# Side-chain replacements in a nanobody against bacterial shikimate kinase

The target was bacterial shikimate kinase.

Target sequence: MKKTIIISPGCGKTTLSKKYKKLIDIDSLLTKNEKIFLKKHFINGNFEKHLEKEYNILKNKIKNLNDELILLTNHPIQAEKYQLKIIGNYKLSRDNLEKILNDRKKGNDFFHNDITLITWYLNKDSIIFNSFSDLDKIIQKYI

Starting nanobody, numbered sequentially rather than by an antibody scheme: DVQLQASGGGSVQAGGSLRLSCVASQNISDDNPMGWYRQVPGSQRERVALIYEDRIRYAGSVEGRFTISRDNAKNSIYLQMNNLKPEDSAVYYCRAGFRKIYWGQGTQVTVSS

Computed backbone of the complex, before any changes:
Amino acid sequence: MKKTIIISPGCGKTTLSKKYKKLIDIDSLLTKNEKIFLKKHFINGNFEKHLEKEYNILKNKIKNLNDELILLTNHPIQAEKYQLKIIGNYKLSRDNLEKILNDRKKGNDFFHNDITLITWYLNKDSIIFNSFSDLDKIIQKYI
Amino acid sequence: DVQLQASGGGSVQAGGSLRLSCVASQNISDDNPMGWYRQVPGSQRERVALIYEDRIRYAGSVEGRFTISRDNAKNSIYLQMNNLKPEDSAVYYCRAGFRKIYWGQGTQVTVSS
Repeated sequence: MKKTIIISPGCGKTTLSKKYKKLIDIDSLLTKNEKIFLKKHFINGNFEKHLEKEYNILKNKIKNLNDELILLTNHPIQAEKYQLKIIGNYKLSRDNLEKILNDRKKGNDFFHNDITLITWYLNKDSIIFNSFSDLDKIIQKYI
Repeated sequence: DVQLQASGGGSVQAGGSLRLSCVASQNISDDNPMGWYRQVPGSQRERVALIYEDRIRYAGSVEGRFTISRDNAKNSIYLQMNNLKPEDSAVYYCRAGFRKIYWGQGTQVTVSS
């Protein structure tokens, strides 16, 4: 069974996956064109349809991963969809997440940031971390 | 399933005001979004206002003129629409939810010059 650690969006999953060979960021499995395609369904505001289309793209890519890898996912809804074993669930403190999202808002789609925050609020069974340094220390327990 | 009932549409002269109401059949927690959308014939529904937790967001074309509010005791959201313009004429829909989306029936707003 594939394992996952949930880490809220915008918190350094790509950096962790480059640093630790055992970790793979779920978003890294999408091509540029696939990311563009999926973004259209966020713009339409239908998260359930977005998740279904993402699943159809990623289900076989995830199935073909080495079972020793740990997949980094964005929220519990995503982990449940792929039937992953959740071995950790973490999110950045709201104040620090807000700072990151404000830095990204230079002309960008306000609904993208709102989806990140809504999924943050809906993820109630998580442990809060305050910085990438804290997250990196936490993640070393799994390596 | 959640049922949503929208009301308060009508006809008004430009510069006038209307207040839309949307009542939900059951309580929706603050962390689930609720909002107002509008649609003119031949176009897709566009987001007008969104509320979740302590955050409120507006489309740029209505900011400063429209106000969304929530009354959790009444399972309701409202849209106060001030300084209405002809381009605000549309069918207005309330929406609730994130994982599953619930729509109300539309209410027509018509703004004449």

However plausible they look, all structures and binding effects here were computed, not measured.

## 1. L50M and I101T

The first variant combined L50M in CDR2 with I101T in CDR3, and predicted binding improved. M50 lay against target D114 much as the leucine had, while T101 exchanged packing against target N46 for a backbone hydrogen bond to target E48. That bond may explain the gain, though neither replacement was tested alone. This variant became the parent.

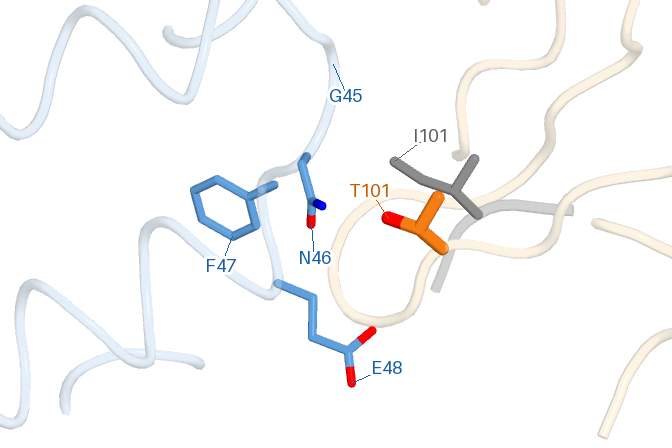
I101T, with the old side chain in gray, the new one in orange and target G45, N46, F47 and E48 in blue. Each close-up shows one of several predicted models, with close polar atoms joined by dashes; only those that persist from model to model count as bonds in the text.

## 2. Y52T and D54E

With Y52T and D54E in CDR2, the modelled interaction got much weaker. Y52 had hydrogen-bonded to target D114 and rested against L117, I118 and Y121, while D54 had formed a salt bridge with target R94 and a hydrogen bond with Y121. The variant could not be placed reliably and was dropped. Threonine is probably too short to cover that helical surface, but lengthening D54 may also have hurt.

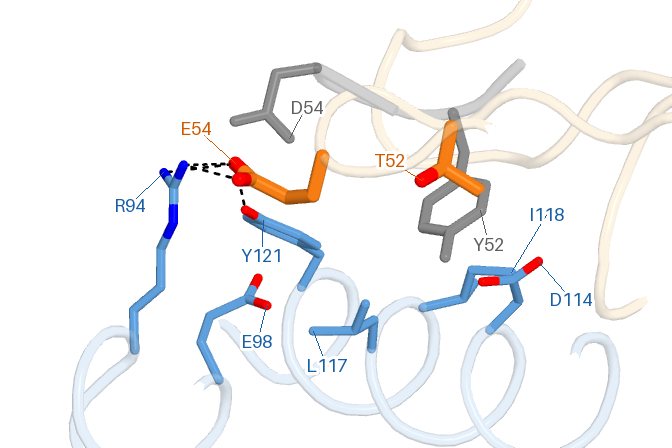
Y52T and D54E beside target R94, E98, D114, L117, I118 and Y121.

## 3. N32Y, R57F and F98W

A variant carrying N32Y, R57F and F98W, one in each CDR, came out behind in the prediction. The nanobody sat differently: position 57 lost its salt bridge to target D114, and the new phenylalanine lay against target R94, E98, L117 and Y121. W98 kept part of the old hydrophobic contact but lost target I115 and T119. N32 had only grazed target L122, and Y32 found no lasting partner. Either the lost charge or the added bulk could have caused the shift, and the parent was kept.

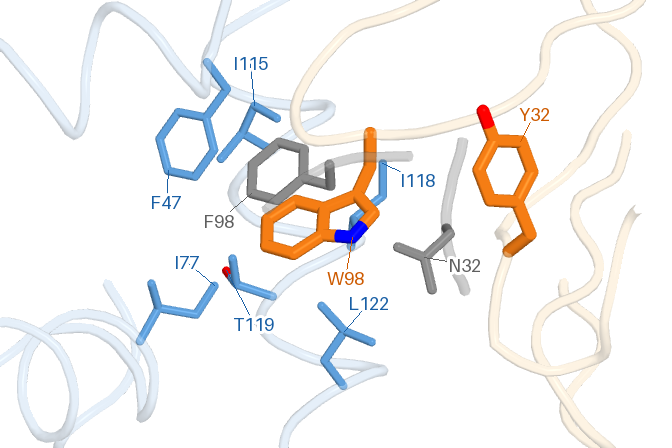
F98W and N32Y with target F47, I77, I115, I118, T119 and L122.

## 4. E53D and R57Y

The CDR2 pair E53D and R57Y was predicted to be severely damaging. In the parent, E53 leaned on target Y121, and R57 lay against target F110 while pairing with D114. No credible binding mode emerged for the variant, which was discarded. Tyrosine cannot supply arginine's charge, a likely cause, although the shorter acid at 53 could have contributed.

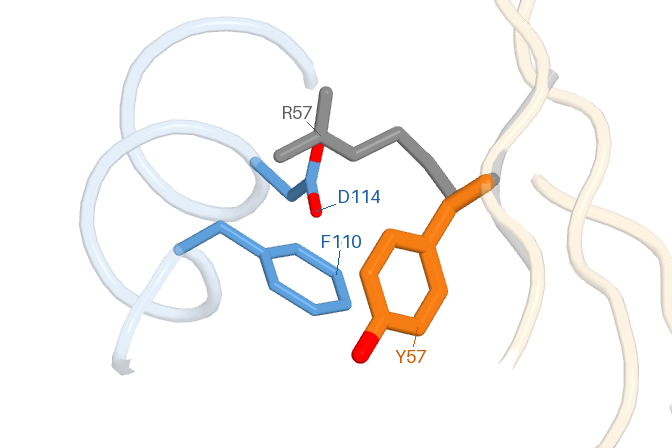
R57Y overlaid on the parent's pose, near target F110 and D114.

## 5. D31E, R57L and R99Y

Predicted binding fell sharply with D31E, R57L and R99Y, so the parent stayed. Each original residue had made a salt bridge: D31 in CDR1 with target K124, R57 with target D114, and R99 in CDR3 with target E80. The variant's position was too uncertain to apportion blame, but removing R57 had again accompanied a setback.

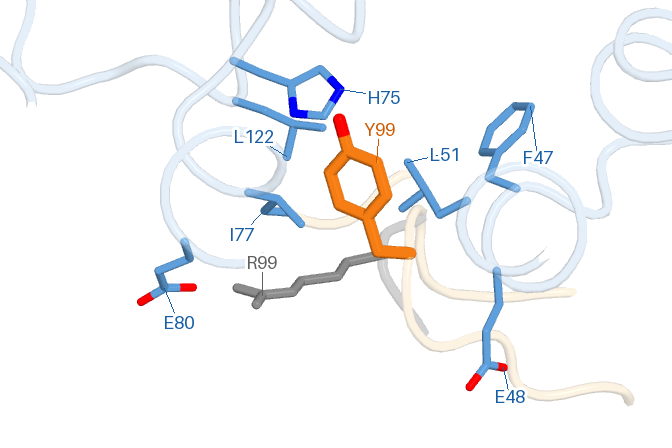
R99Y among target F47, E48, L51, H75, I77, E80 and L122.

## 6. R99F

R99F alone made the modelled interaction stronger. The arginine had touched target I77 and paired with E80, whereas the phenylalanine nestled among target F47, L51, H75, I77 and L122. Burying a ring in this largely nonpolar patch apparently outweighed the loss of the salt bridge, and of packing by binder R95 on target G45 and binder F98 on target T119. R99F was carried forward.

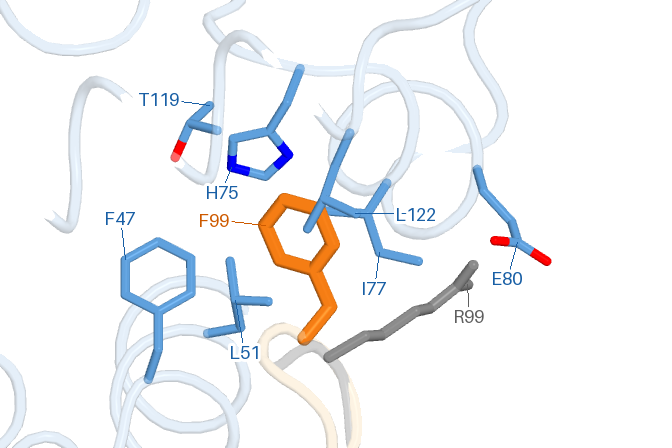
R99F with target F47, L51, H75, I77, E80, T119 and L122.

## 7. M50Y

Predicted binding was essentially unchanged by M50Y in CDR2. Like the methionine, the tyrosine lay against target F111 and D114, and it added a hydrogen bond to D114. Meanwhile binder R57 lost its contact with target F110, so gain and loss may have cancelled. The parent kept M50.

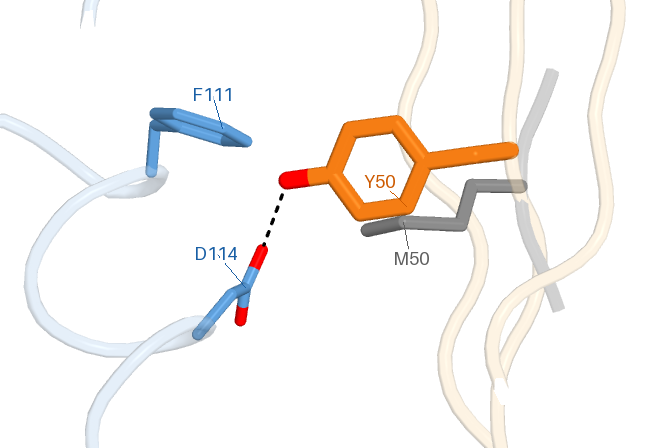
M50Y next to target F111 and D114.

## 8. F99G

The replacement F99G came out far behind in the prediction and was not kept. It removed the ring that had contacted target F47, L51, H75, I77 and L122, and the nanobody no longer had a well-defined position. Glycine presumably left that patch uncovered, and may also have loosened CDR3.

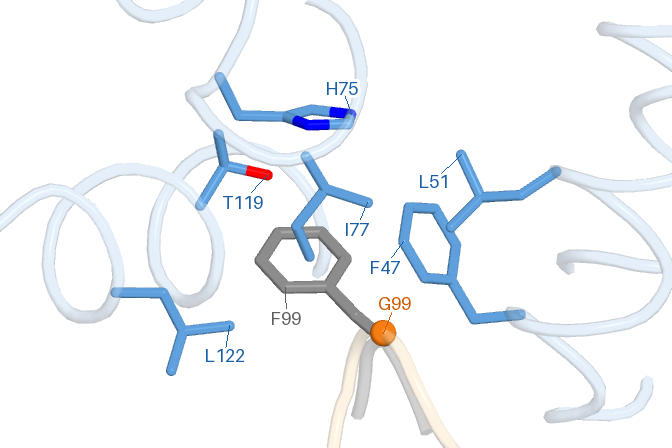
F99G with target F47, L51, H75, I77, T119 and L122.

## 9. N32L, R55Y and F98W

Together, N32L, R55Y and F98W greatly reduced predicted binding. N32 had been marginal, but R55 in CDR2 had paired with target E98 and touched L117, despite the like charge of target R94 nearby. Binder F98 had fitted against target F47, I115, I118 and L122. Without a trustworthy model of the variant, the lost salt bridge and the bulkier indole were both reasonable suspects. The parent stood.

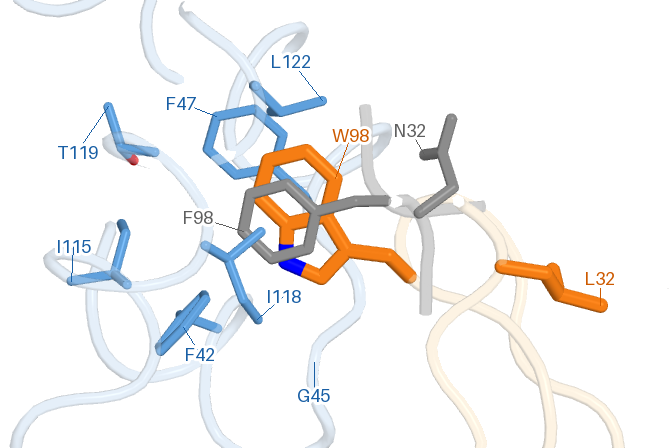
F98W and N32L near target F47, I115, I118, T119 and L122.

## 10. M50Y, R95Y and K100R

Combining M50Y with R95Y and K100R in CDR3 was predicted to be advantageous. Y50 again hydrogen-bonded to target D114. Y95 made no persistent target contact, but the backbone of target G45, formerly bonded to R95, now bonded to binder framework residue Y37. R100 packed against target E48, where the lysine had made a salt bridge.

Since M50Y alone had been neutral, the gain probably needed at least one CDR3 replacement, though the contacts did not clearly explain it. All three entered the parent.

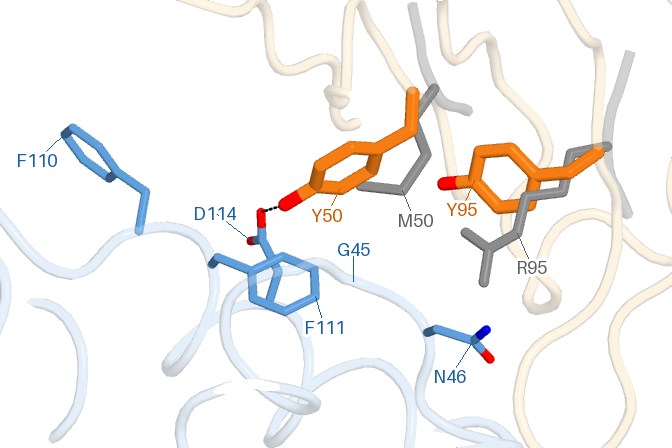
M50Y and R95Y with target G45, N46, F110, F111 and D114.

## 11. R55T

The modelled interaction became far weaker with R55T, and the arginine was retained. It had reached target E98 with its charge while lying along L117, and without it no dependable complex was found. A short, neutral threonine could probably do neither job, and this time no other replacement shared the blame.

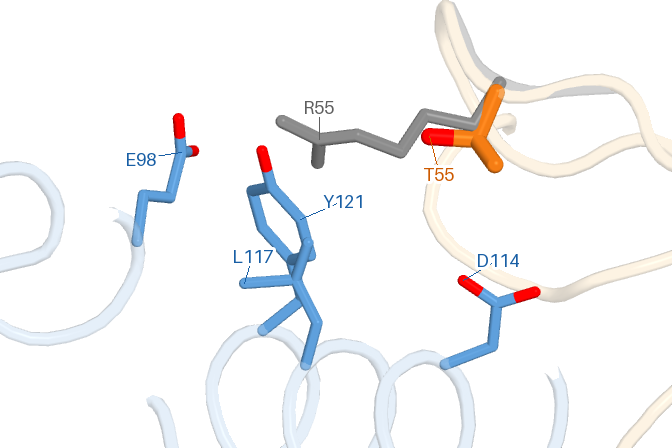
R55T superposed on the parent's pose, with target E98, D114, L117 and Y121.

## 12. I28F

I28F in CDR1 was predicted to be tolerated, with no real gain or loss. Neither side chain held a stable contact with the target, which probably explained the indifference. The parent kept I28.

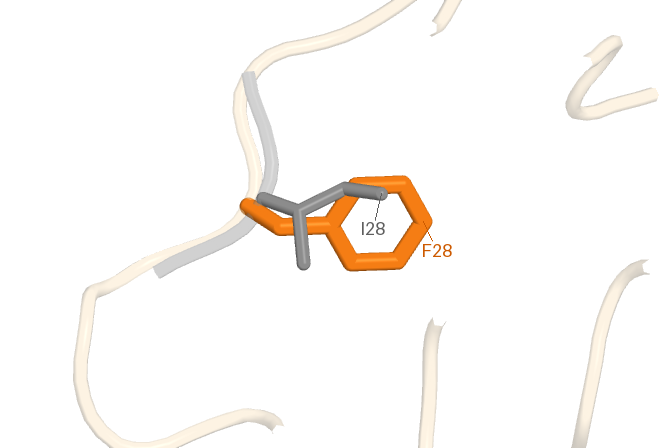
I28F, with no target residue near enough to be drawn.

## 13. R57Y and F98L

Pairing R57Y with F98L put the variant far behind the parent in the prediction. It took away both the charge that had paired with target D114 and the ring that had sat among target F47, I115, I118 and L122. The resulting arrangement was uncertain, and this variant alone could not separate the two effects. Neither replacement was adopted.

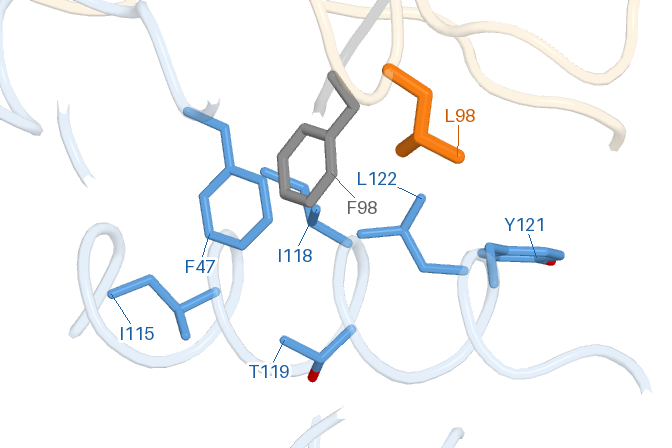
F98L beside target F47, I115, I118, T119, Y121 and L122.

## 14. F98I

On its own, F98I sharply reduced predicted binding and was set aside. Isoleucine is hydrophobic, like the target surface formed by F47, I115, I118 and L122, yet the nanobody no longer docked convincingly. A shorter, β-branched side chain presumably could not fill the space as the flat ring had.

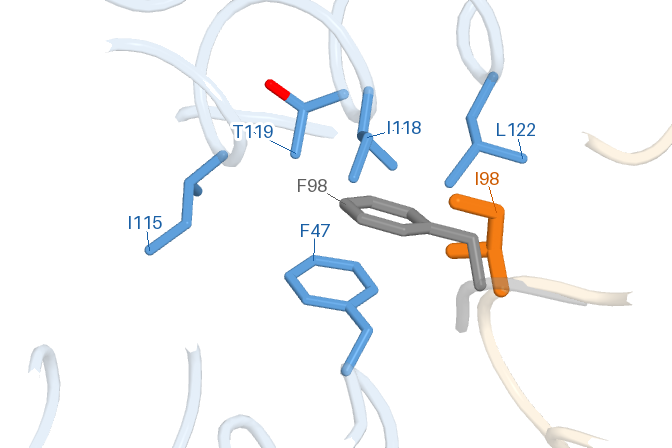
F98I with target F47, I115, I118, T119 and L122.

## 15. F98L

F98L, now by itself, was predicted to be highly damaging. Leucine branches farther from the backbone than isoleucine, but it too gave no reliable fit against the same target residues. It could therefore have accounted for the loss in variant 13 without R57Y. The site seemed to need phenylalanine's size and shape, and F98 stayed.

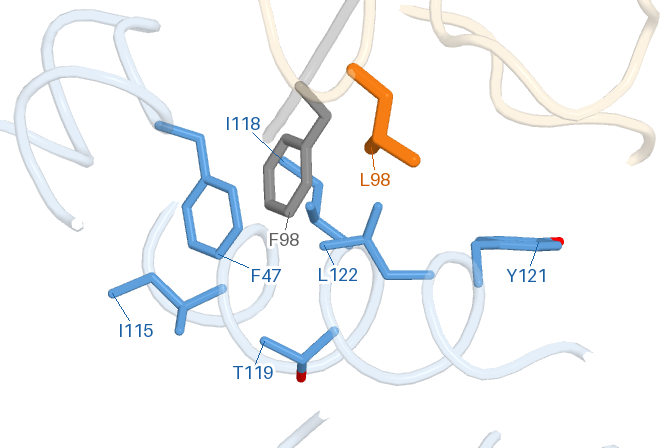
F98L among target F47, I115, I118, T119, Y121 and L122.

## 16. F99N

F99N left the modelled interaction much weaker, so the parent was unchanged. A small polar amide replaced the ring that had lain against target F47, L51, H75, I77 and L122, and the complex became ill-defined. As with glycine, lost hydrophobic packing was the likely reason.

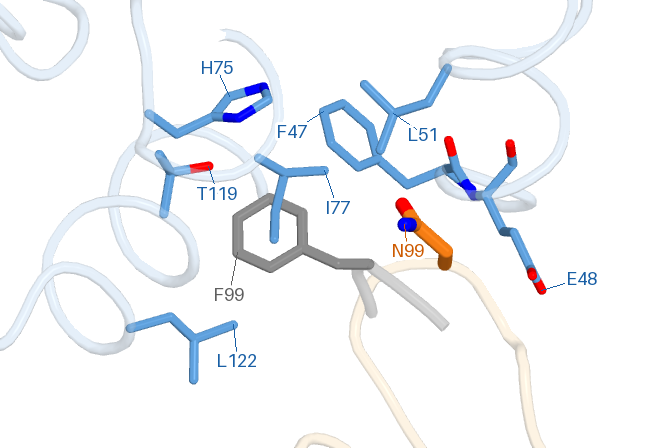
F99N laid onto the parent's pose, near target F47, L51, H75, I77 and L122.

## 17. Y52F and R100K

With Y52F and R100K, predicted binding was greatly reduced. F52 still touched target D114, L117, I118 and Y121 but lacked the hydrogen bond to D114, while K100 rested on target E48 as the arginine had. Because lysine had served at 100 in earlier parents, the missing hydroxyl seemed the likelier cause, though it was not isolated. The variant was dropped.

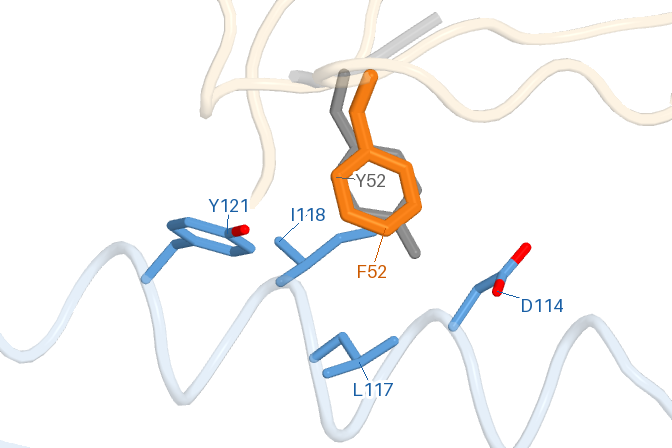
Y52F against target D114, L117, I118 and Y121.

## 18. P33R

The CDR1 replacement P33R came out far behind in the prediction and was rejected. Proline had sat against target I118, and with arginine there the nanobody found no settled placement. A long, charged side chain probably suited that nonpolar contact poorly, and losing proline may also have altered the loop.

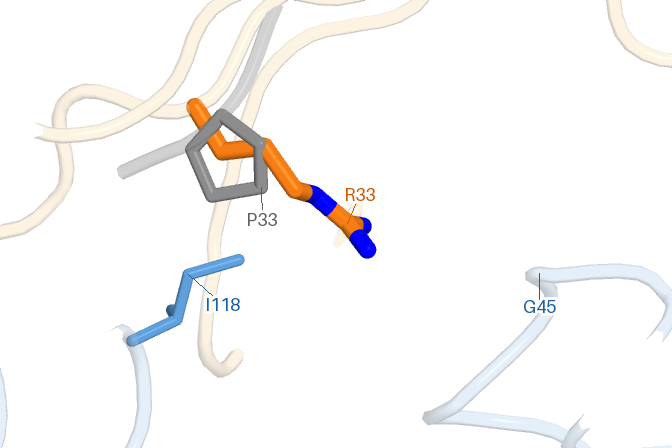
P33R overlaid on the parent's pose, with target G45 and I118.

## The final design and what the target favors

The best design was variant 10, carrying L50Y, R95Y, R99F, K100R and I101T relative to the start. Its predicted binding was greatly improved over the starting nanobody, and its interface was modelled with confidence.

Final sequence: DVQLQASGGGSVQAGGSLRLSCVASQNISDDNPMGWYRQVPGSQRERVAYIYEDRIRYAGSVEGRFTISRDNAKNSIYLQMNNLKPEDSAVYYCYAGFFRTYWGQGTQVTVSS

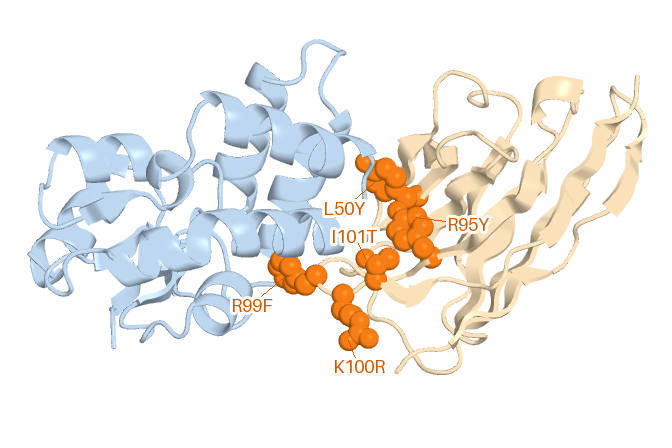
The whole final complex, with the target in pale blue, the binder in pale orange and side chains that differ from the start as orange spheres.

The predictions favored adjacent phenylalanines in CDR3, with F98 against target F47, I115, I118 and L122, and F99 extending the contact to L51, H75 and I77. In CDR2 they favored side chains that combine packing with a polar bond: Y52 and R57 on target D114, and R55 on target E98. Position 50 accepted methionine or tyrosine about equally. Around this core, binder P33 touched target I118, D31 paired with target K124, and Y37 and T101 hydrogen-bonded to target G45 and E48, respectively.

The predictions argued against leucine or isoleucine at binder position 98, glycine or asparagine at 99, a short neutral residue at 55 and arginine at 33. Tryptophan at 98, removal of R57 and loss of the Y52 hydroxyl also looked worth avoiding, although each was tested only alongside other replacements.